The target is a PUA domain-containing protein.

Target sequence: MMSKDWSIRKRRPVRRKHIAPLLKALEQSLGIDLSVDGAFLEMAEYGPWQMVFVNKVAIAIEVKNDDNERFAFLTLRGFLEHNDAAKWVEVDHGAIPFLMNGADCMVAGVQAADETIEKGELVWIRDMTHKKPLAIGWSIMAGSEMAEASKGKGIKTLHWFGDELWEMES

Starting nanobody, numbered sequentially along its chain: QVQLQESGGGLVQAGGSLRLSCTTSGFTSSIYAVSWFRQAPGEEREFVGRITASYGDTRYADSVKGRFTISRDNAKNTFYLQMNSLKTEDTAVYYCAAVDYDGDTLYWGQGTQVTVSS

Backbone model:
């Protein structure tokens, strides 16, 4: 599917209990409290993304790995509200322009990583100075291995600041 | 071909200082970052620190934080390792290594010996 013509499709309100398992799994994996009580909740599709809106902001996504397993994660807009979330990877300033063009994250750019990250998990990438979210992706290695590696890619980038999902107006 | 050559090693008393140089040549525009490593006899090579070529961001191993500083010259061909407050445990062969923008290739220098006497 070509990305340039995406639109929000099948947007519909959902009850909290309908998405509660997804939200709970997400909170447990990231160690956060989404605090969605009383919020207006919706689900929709946008290109390849299955999304959850909280008060009309696209906060969470559901994605499949290469084995067709489904995982929940936050969008970058979601991480703006939850900068204390687990599964973080910090990068140097040189990595930022490449990540903002959708490049995979090379380990040489990694300054630090959450040691709880396991290979094949979803992770979020933040800048070293202000901890602002830059991208999310699939970790190719454990977080502890990322800190020790000197060459190669560490994260396959999936969603980044300035991409089609970030630019989506909800 | 990217080539690296270390220099500046030698004998120094504990508490002293030494500055190593890593001169790069070849396709140096392809270098993303330069790292320093060291290897003591009978030990595995260990990471010392890294500097990014364009932005100058640095990262250091805990064992050298506050004592070692990595920098580069304005001509962008030479990277330095300034070693202060040297300890006998810092005795090793020191290597510089460069990683390219693809992140797939690590180019090594040949090493320079640093010996810290008590």
């Amino acid at each position: 599917m070509m990305s340039k013509d995406w639109s929000i499709r099948k947007r519909r309100p959902v009850r909290r209990k309908h998405i509660a398992p997804l939200l709970k799994a997400l909170e447990q994996s990231l160690g956060i409290d989404l605090s969605v009580d009383g919020a207006f909740l919706e689900m929709a599709e946008y290109g390849p993304w299955q999304m959850v809106f909280v008060n009309k902001v696209a906060i969470a996504i559901e994605v499949k790995n290469d084995d067709n397993e489904r995982f929940a994660f936050l969008t970058l807009r979601g991480f703006l509200e939850h900068n204390d979330a687990a599964k973080w990877v910090e990068v140097d300033h040189g990595a930022i322009p490449f990540l903002m063009n959708g490049a995979d994250c090379m380990v040489a750019g990694v300054q630090a990583a959450d040691e709880t990250i396991e290979k094949g998990e979803l992770v979020w990438i933040r800048d070293m100075t202000h901890k602002k979210p830059l991208a999310i992706g699939w970790s190719i290695m454990a977080g502890s291995e990322m800190a020790e590696a000197s060459k190669g890619k560490g994260i396959k980038t999936l969603h980044w600041f300035g991409d089609e999902l970030w630019e989506m107006e909800s | 071909q990217v080539q690296l050559q270390e220099s500046g090693g030698g004998l120094v008393q504990a508490g002293g200082s030494l500055r190593l140089s890593c001169t790069t040549s070849g396709f140096t525009s392809s270098i993303y970052a330069v790292s320093w490593f060291r290897q003591a006899p009978g030990e595995e090579r260990e990471f010392v620190g890294r500097i990014t070529a364009s932005y100058g961001d640095t990262r250091y191993a805990d064992s050298v934080k506050g004592r070692f500083t990595i920098s580069r010259d304005n001509a962008k061909n030479t990277f330095y390792l300034q070693m202060n407050s040297l300890k006998t445990e810092d005795t090793a062969v020191y290597y510089c290594a460069a990683v390219d923008y693809d992140g797939d290739t690590l180019y090594w220098g040949q090493g320079t010996q640093v010996t810290v006497s008590s």

All structures, and every verdict on whether a change helped, hurt or made no difference, were computed rather than measured.

## D57→L + R59→F

In the nanobody's CDR2, D57 hydrogen-bonded to the side chain and backbone of target H93 and lay against D92 and M128. Binder R59 touched target Q111 and bonded to the backbone of A147. Replacing both was predicted to be severely damaging. The variant could not be placed reliably on the target. Lost hydrogen bonds were a plausible cause, though neither change could be blamed individually.

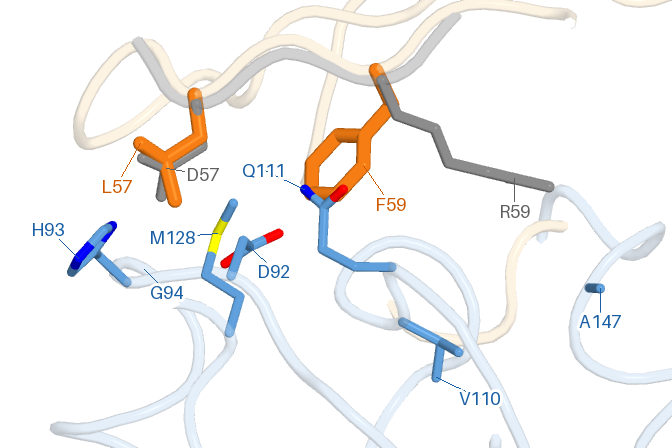
D57→L + R59→F overlaid on the parent's pose, with old side chains gray, new ones orange and target residues, including H93, Q111 and A147, blue. Each close-up shows one of several predicted models, with close polar atoms joined by dashes; a bond that most other predictions lack is treated as absent in the text.

## G103→S

G103 in CDR3 made a backbone-to-backbone hydrogen bond with target G152. With serine there, the nanobody was expected to be a much weaker binder, and no convincing complex emerged. Serine retains the backbone groups for that bond, so the loop probably needed glycine's small size or its access to unusual backbone angles.

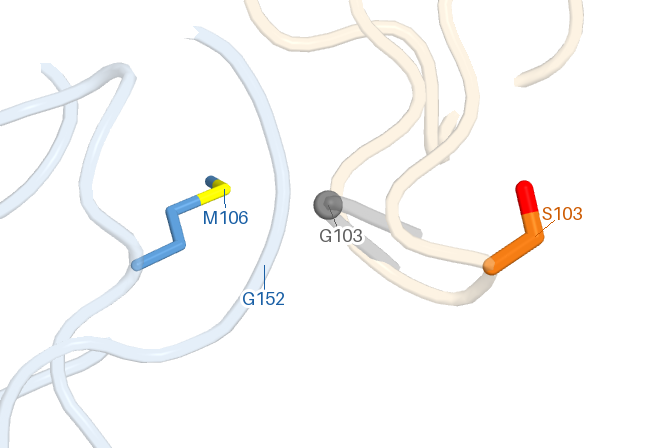
G103→S superimposed on the parent's pose, beside target M106 and G152.

## Y32→N

Y32 in CDR1 hydrogen-bonded to target D92 and the backbone of A95, while resting against G94, M106, A108 and G109. The asparagine variant was predicted to bind far more weakly and had no dependable binding orientation. Although polar, asparagine was probably too short to reach the same partners or fill the ring's space.

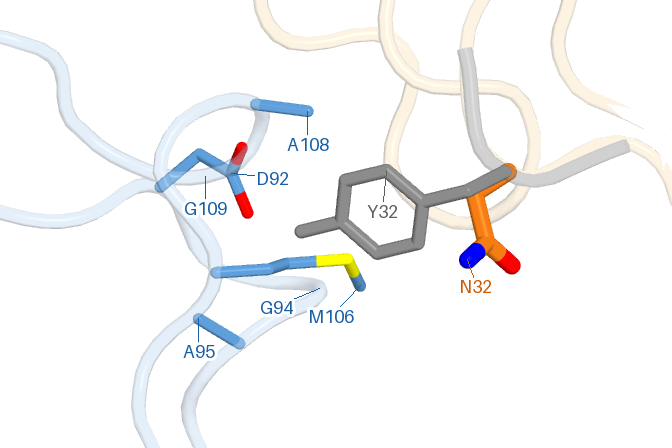
Y32→N overlaid on the parent's pose, among target D92, G94, A95 and A108.

## Y32→L

The same tyrosine, with its bonds to target D92 and A95, was next changed to leucine. This too was predicted to be highly damaging, leaving the binding mode uncertain. Hydrophobic bulk alone apparently could not replace a flat ring tipped with a hydroxyl.

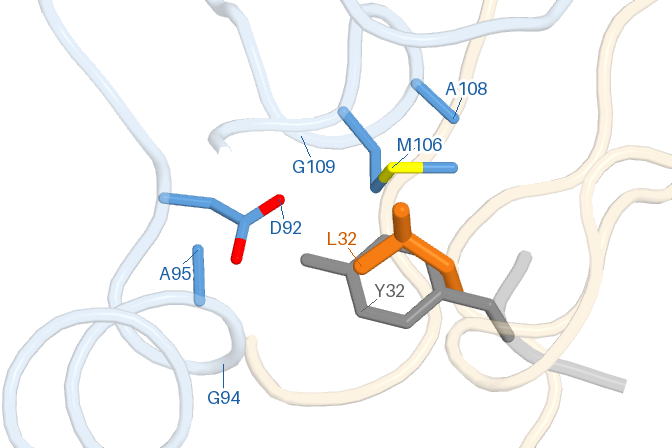
Y32→L with target D92, G94, A95 and A108.

## Y55→F

Y55 in CDR2 lay against target H93 and G94. Removing its hydroxyl was predicted to be tolerated. Phenylalanine kept both contacts, suggesting that the ring did the work here. With nothing gained, the starting design remained the parent.

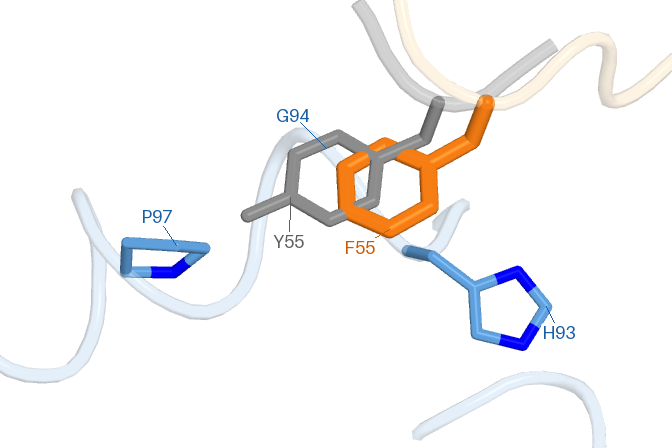
Y55→F beside target H93, G94 and P97.

## D100→G

D100 in CDR3 only grazed target M106. Glycine was predicted to be advantageous, and this variant became the parent.

G100 made no persistent target contact. Elsewhere, binder Y32 lost its contact with target G109, and binder R50 its hydrogen bond to target S150, so the contacts did not explain the gain. Glycine may have relaxed the loop or removed a charge that had no partner.

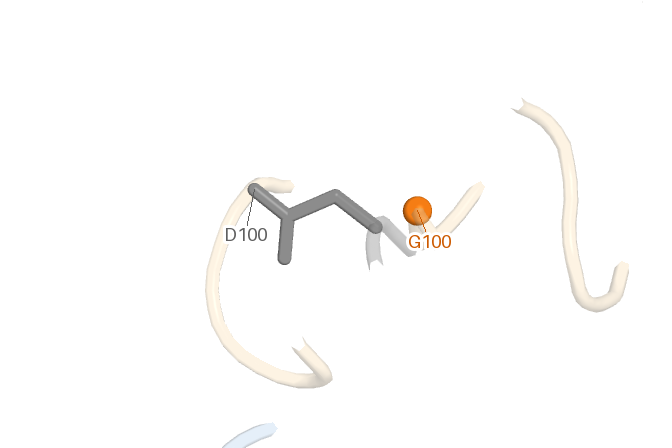
D100→G, with no target residue near enough to draw.

## R59→L

Binder R59 rested against target Q111 and A147 and hydrogen-bonded to the latter's backbone. The leucine variant was predicted to bind more tightly and was carried forward as the parent.

L59 touched both residues without the hydrogen bond. Burying arginine's charge costs favorable interactions with water, which that bond may not have repaid. Leucine could cover the same patch without this cost.

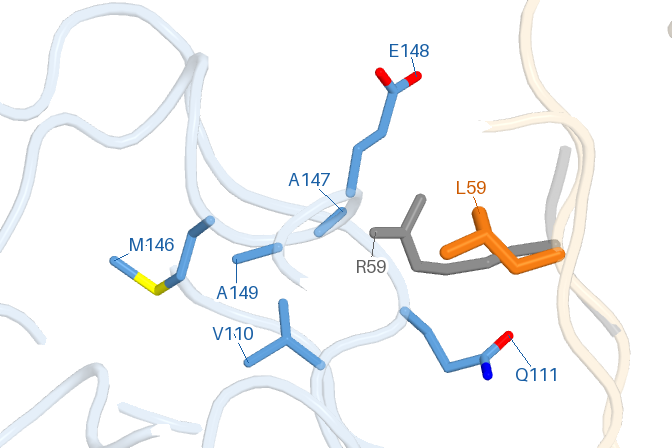
R59→L near target V110, Q111, A147 and E148.

## Y55→W

Binder Y55, still against target H93 and G94, was enlarged to tryptophan. Predicted binding was essentially unchanged, and the parent was retained. W55 touched H93 but no longer G94, suggesting that the position accepted different aromatic rings without rewarding extra size.

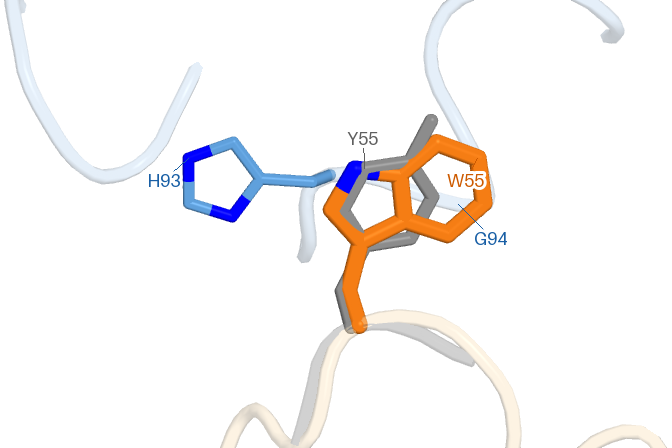
Y55→W beside target H93 and G94.

## Y32→L + D102→N

Binder Y32 still bonded to target D92 and A95, whereas D102 in CDR3 merely brushed target M106. The double variant was expected to be a far weaker binder, and its position on the target was unresolved. Y32→L had done similar harm alone, so little could be learned about D102→N.

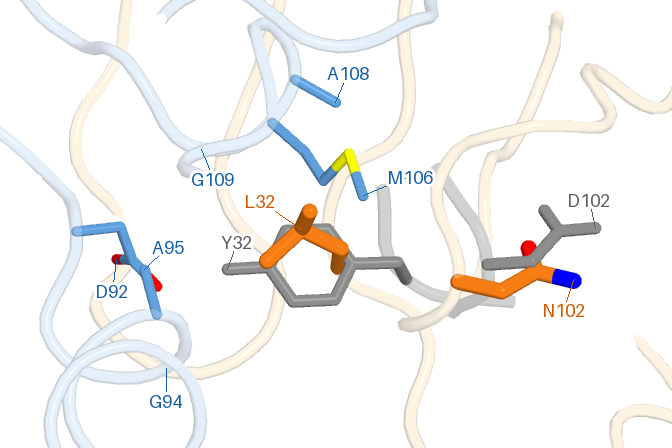
Y32→L + D102→N with target D92, A95, M106 and A108.

## T58→V + D104→E

Both residues sat at the fringe of the interface, T58 in CDR2 skimming target Q111 and D104 in CDR3 just reaching target K151 and G152. Together the changes were predicted to be advantageous, and both passed into the new parent.

V58 remained marginal to target Q111, while E104 settled against target G152. Glutamate's extra reach may have helped, as may valine's preference for an extended backbone, but their contributions could not be separated.

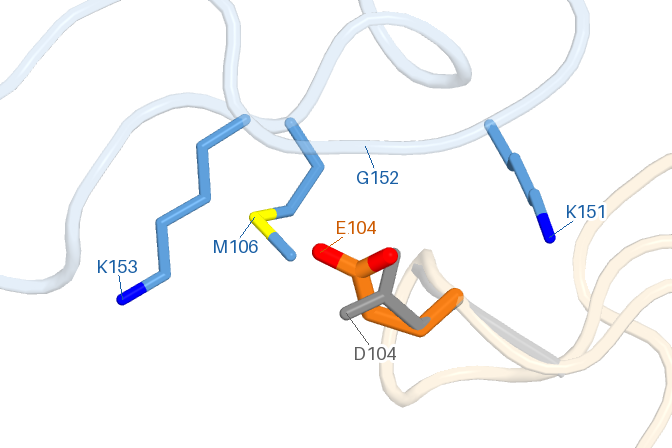
D104→E near target K151, G152 and K153.

## Y55→Q + V58→H

In the parent, Y55 covered target H93 and G94, and V58 had only glancing contact with target Q111. Changing the pair gave a variant predicted to bind more weakly. Q55 kept the H93 contact but lost G94, and H58 stayed peripheral. Tryptophan had given up G94 without penalty, so the missing aromatic ring, the missing valine or both were likelier causes.

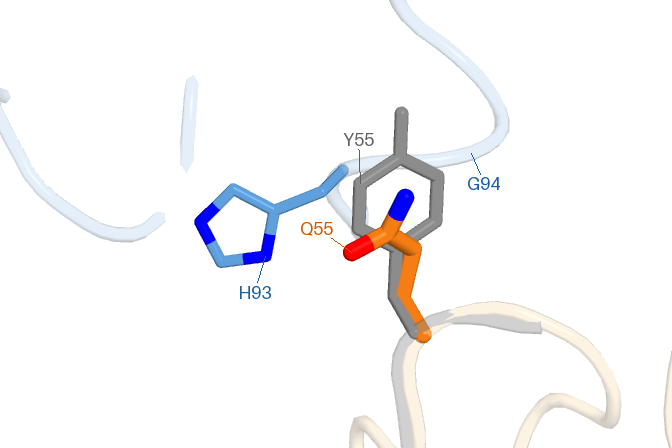
Y55→Q beside target H93 and G94.

## L59→R

Binder L59, lying against target Q111 and A147, was returned to arginine. The reversal was predicted to be damaging, so leucine stayed.

R59 regained its hydrogen bond to the backbone of target A147, but binder R50 lost its own bond to that backbone. The two arginines may have competed for one acceptor, another possible reason why leucine suited this position.

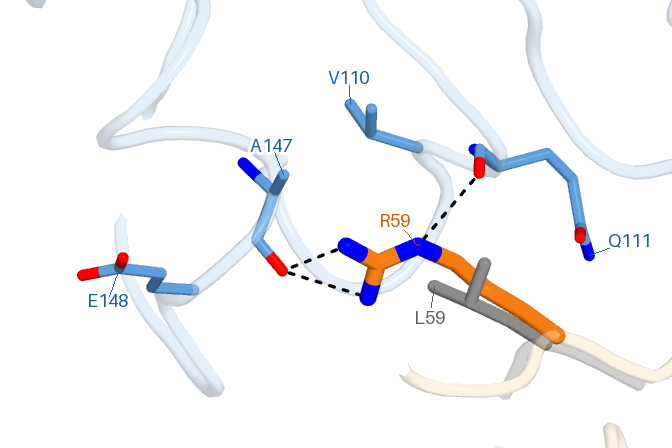
L59→R near target Q111, A147 and E148.

## V58→N

Binder V58 scarcely reached target Q111. With asparagine in its place, the design was expected to be a weaker binder. N58 was just as peripheral, so the contacts offered no explanation. Asparagine favors β-strands less than valine does and may have given poorer support to the neighboring binder residues D57 and L59.

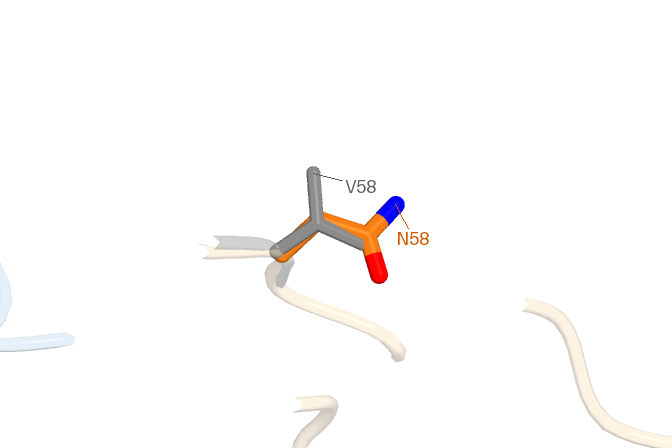
V58→N, with no target residue within drawing distance.

## L59→R + V99→T

Binder L59 met target Q111 and A147, and V99 in CDR3 sat against target A108. This combination was predicted to be severely damaging.

The nanobody shifted on the target. R59 now bonded to the backbones of target V107, V110 and A149, while T99 had no lasting contact. Binder R50 left target A108 and A147 for a salt bridge with target D92, and framework F47 moved from target E148 to S150. The new polar contacts evidently did not compensate. Since L59→R alone had cost less, placing threonine's hydroxyl at a nonpolar contact probably added to the harm.

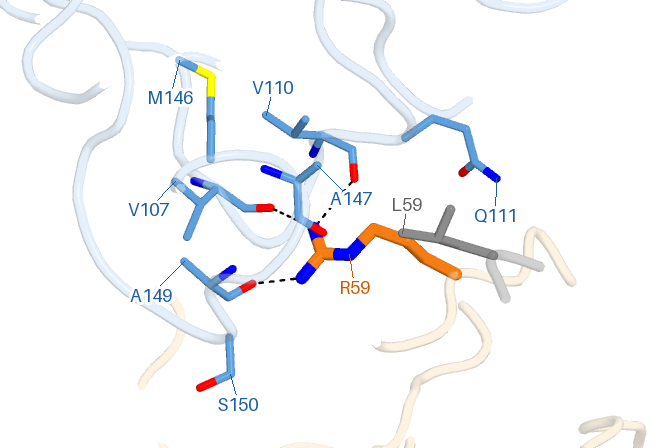
L59→R with target V107, V110, Q111 and A149.

## Y32→P

The parent's Y32 lay against target D92, G94 and A108, bonding to D92 and the A95 backbone. Predicted binding was far weaker with proline, and no trustworthy bound arrangement was found. Like asparagine and leucine, proline lacks the aromatic ring and hydroxyl, and it may also have distorted CDR1.

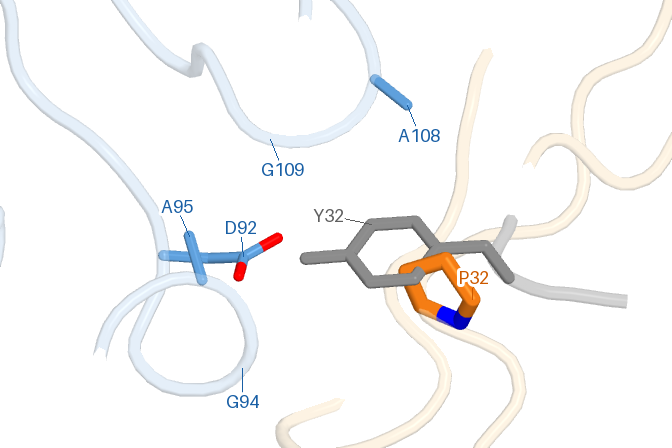
Y32→P among target D92, G94, A95 and A108.

## Y101→N

Y101 in CDR3 leaned on target F98. Asparagine was predicted to be tolerated, though it was not carried forward. N101 only brushed target F98 and M106, while binder Y32 regained contact with target G109. The pairing of aromatic rings apparently contributed little, or its loss was offset.

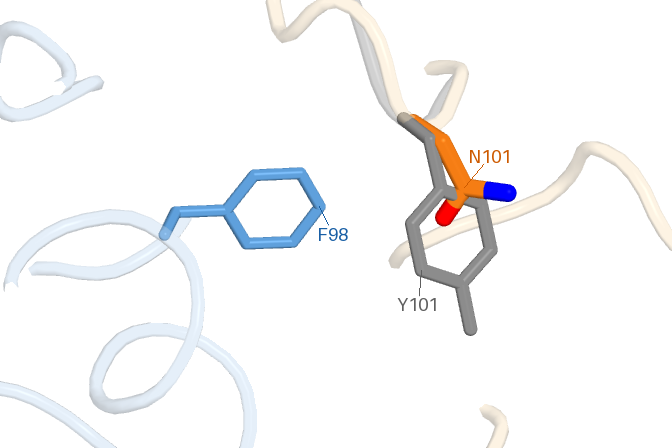
Y101→N beside target F98.

## D57→T

Binder D57 hydrogen-bonded to the side chain and backbone of target H93, but sat close to the like charge of target D92. The neutral threonine variant was expected to be a much weaker binder.

T57 bonded to target D92 and touched Q111 and M128, but let go of H93. Binder Y32 also lost its bond to target A95, and binder L59 its contact with target Q111. Aspartate's hold on H93 seemed to outweigh any repulsion, perhaps because it kept the surrounding contacts aligned.

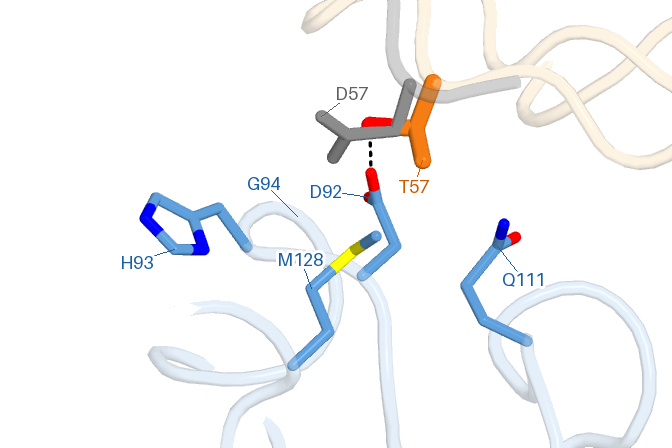
D57→T with target D92, H93, Q111 and M128.

## The final design and what the target favors

The best design carried T58→V + R59→L + D100→G + D104→E. It was predicted to bind far more tightly than the start, with a confidently modelled interface.

Final sequence: QVQLQESGGGLVQAGGSLRLSCTTSGFTSSIYAVSWFRQAPGEEREFVGRITASYGDVLYADSVKGRFTISRDNAKNTFYLQMNSLKTEDTAVYYCAAVGYDGETLYWGQGTQVTVSS

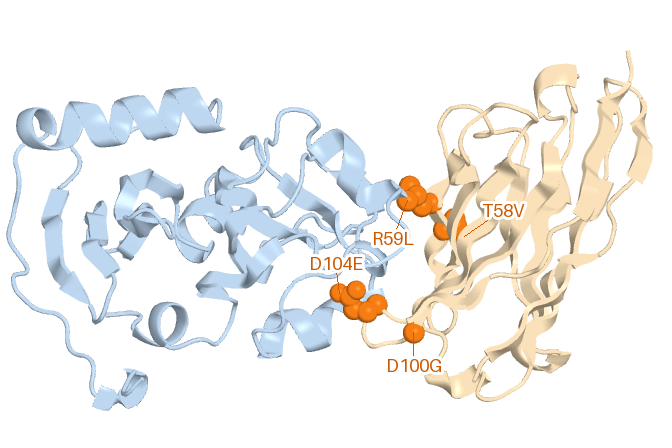
The final complex, with the target pale blue, the binder pale orange and side chains that differ from the start as orange spheres.

The predictions favored a binder anchored by tyrosine at 32, reaching target D92 and A95, aspartate at 57, holding target H93, and glycine at 103, pairing its backbone with target G152. Around target A108, Q111 and A147, they favored leucine over arginine at binder position 59 and probably a nonpolar valine at 99. Binder R50, never itself varied, bonded to the target backbone in that same region.

Elsewhere on the binder, glycine was preferred at 100 and valine at 58, while glutamate at 104 was supported only in combination. Position 55 accepted each aromatic residue tried, and 101 could do without its ring. The predictions argued against replacing Y32, adding a side chain at 103, restoring the charge at 59, or neutralizing D57 at the expense of its hydrogen bonds to target H93.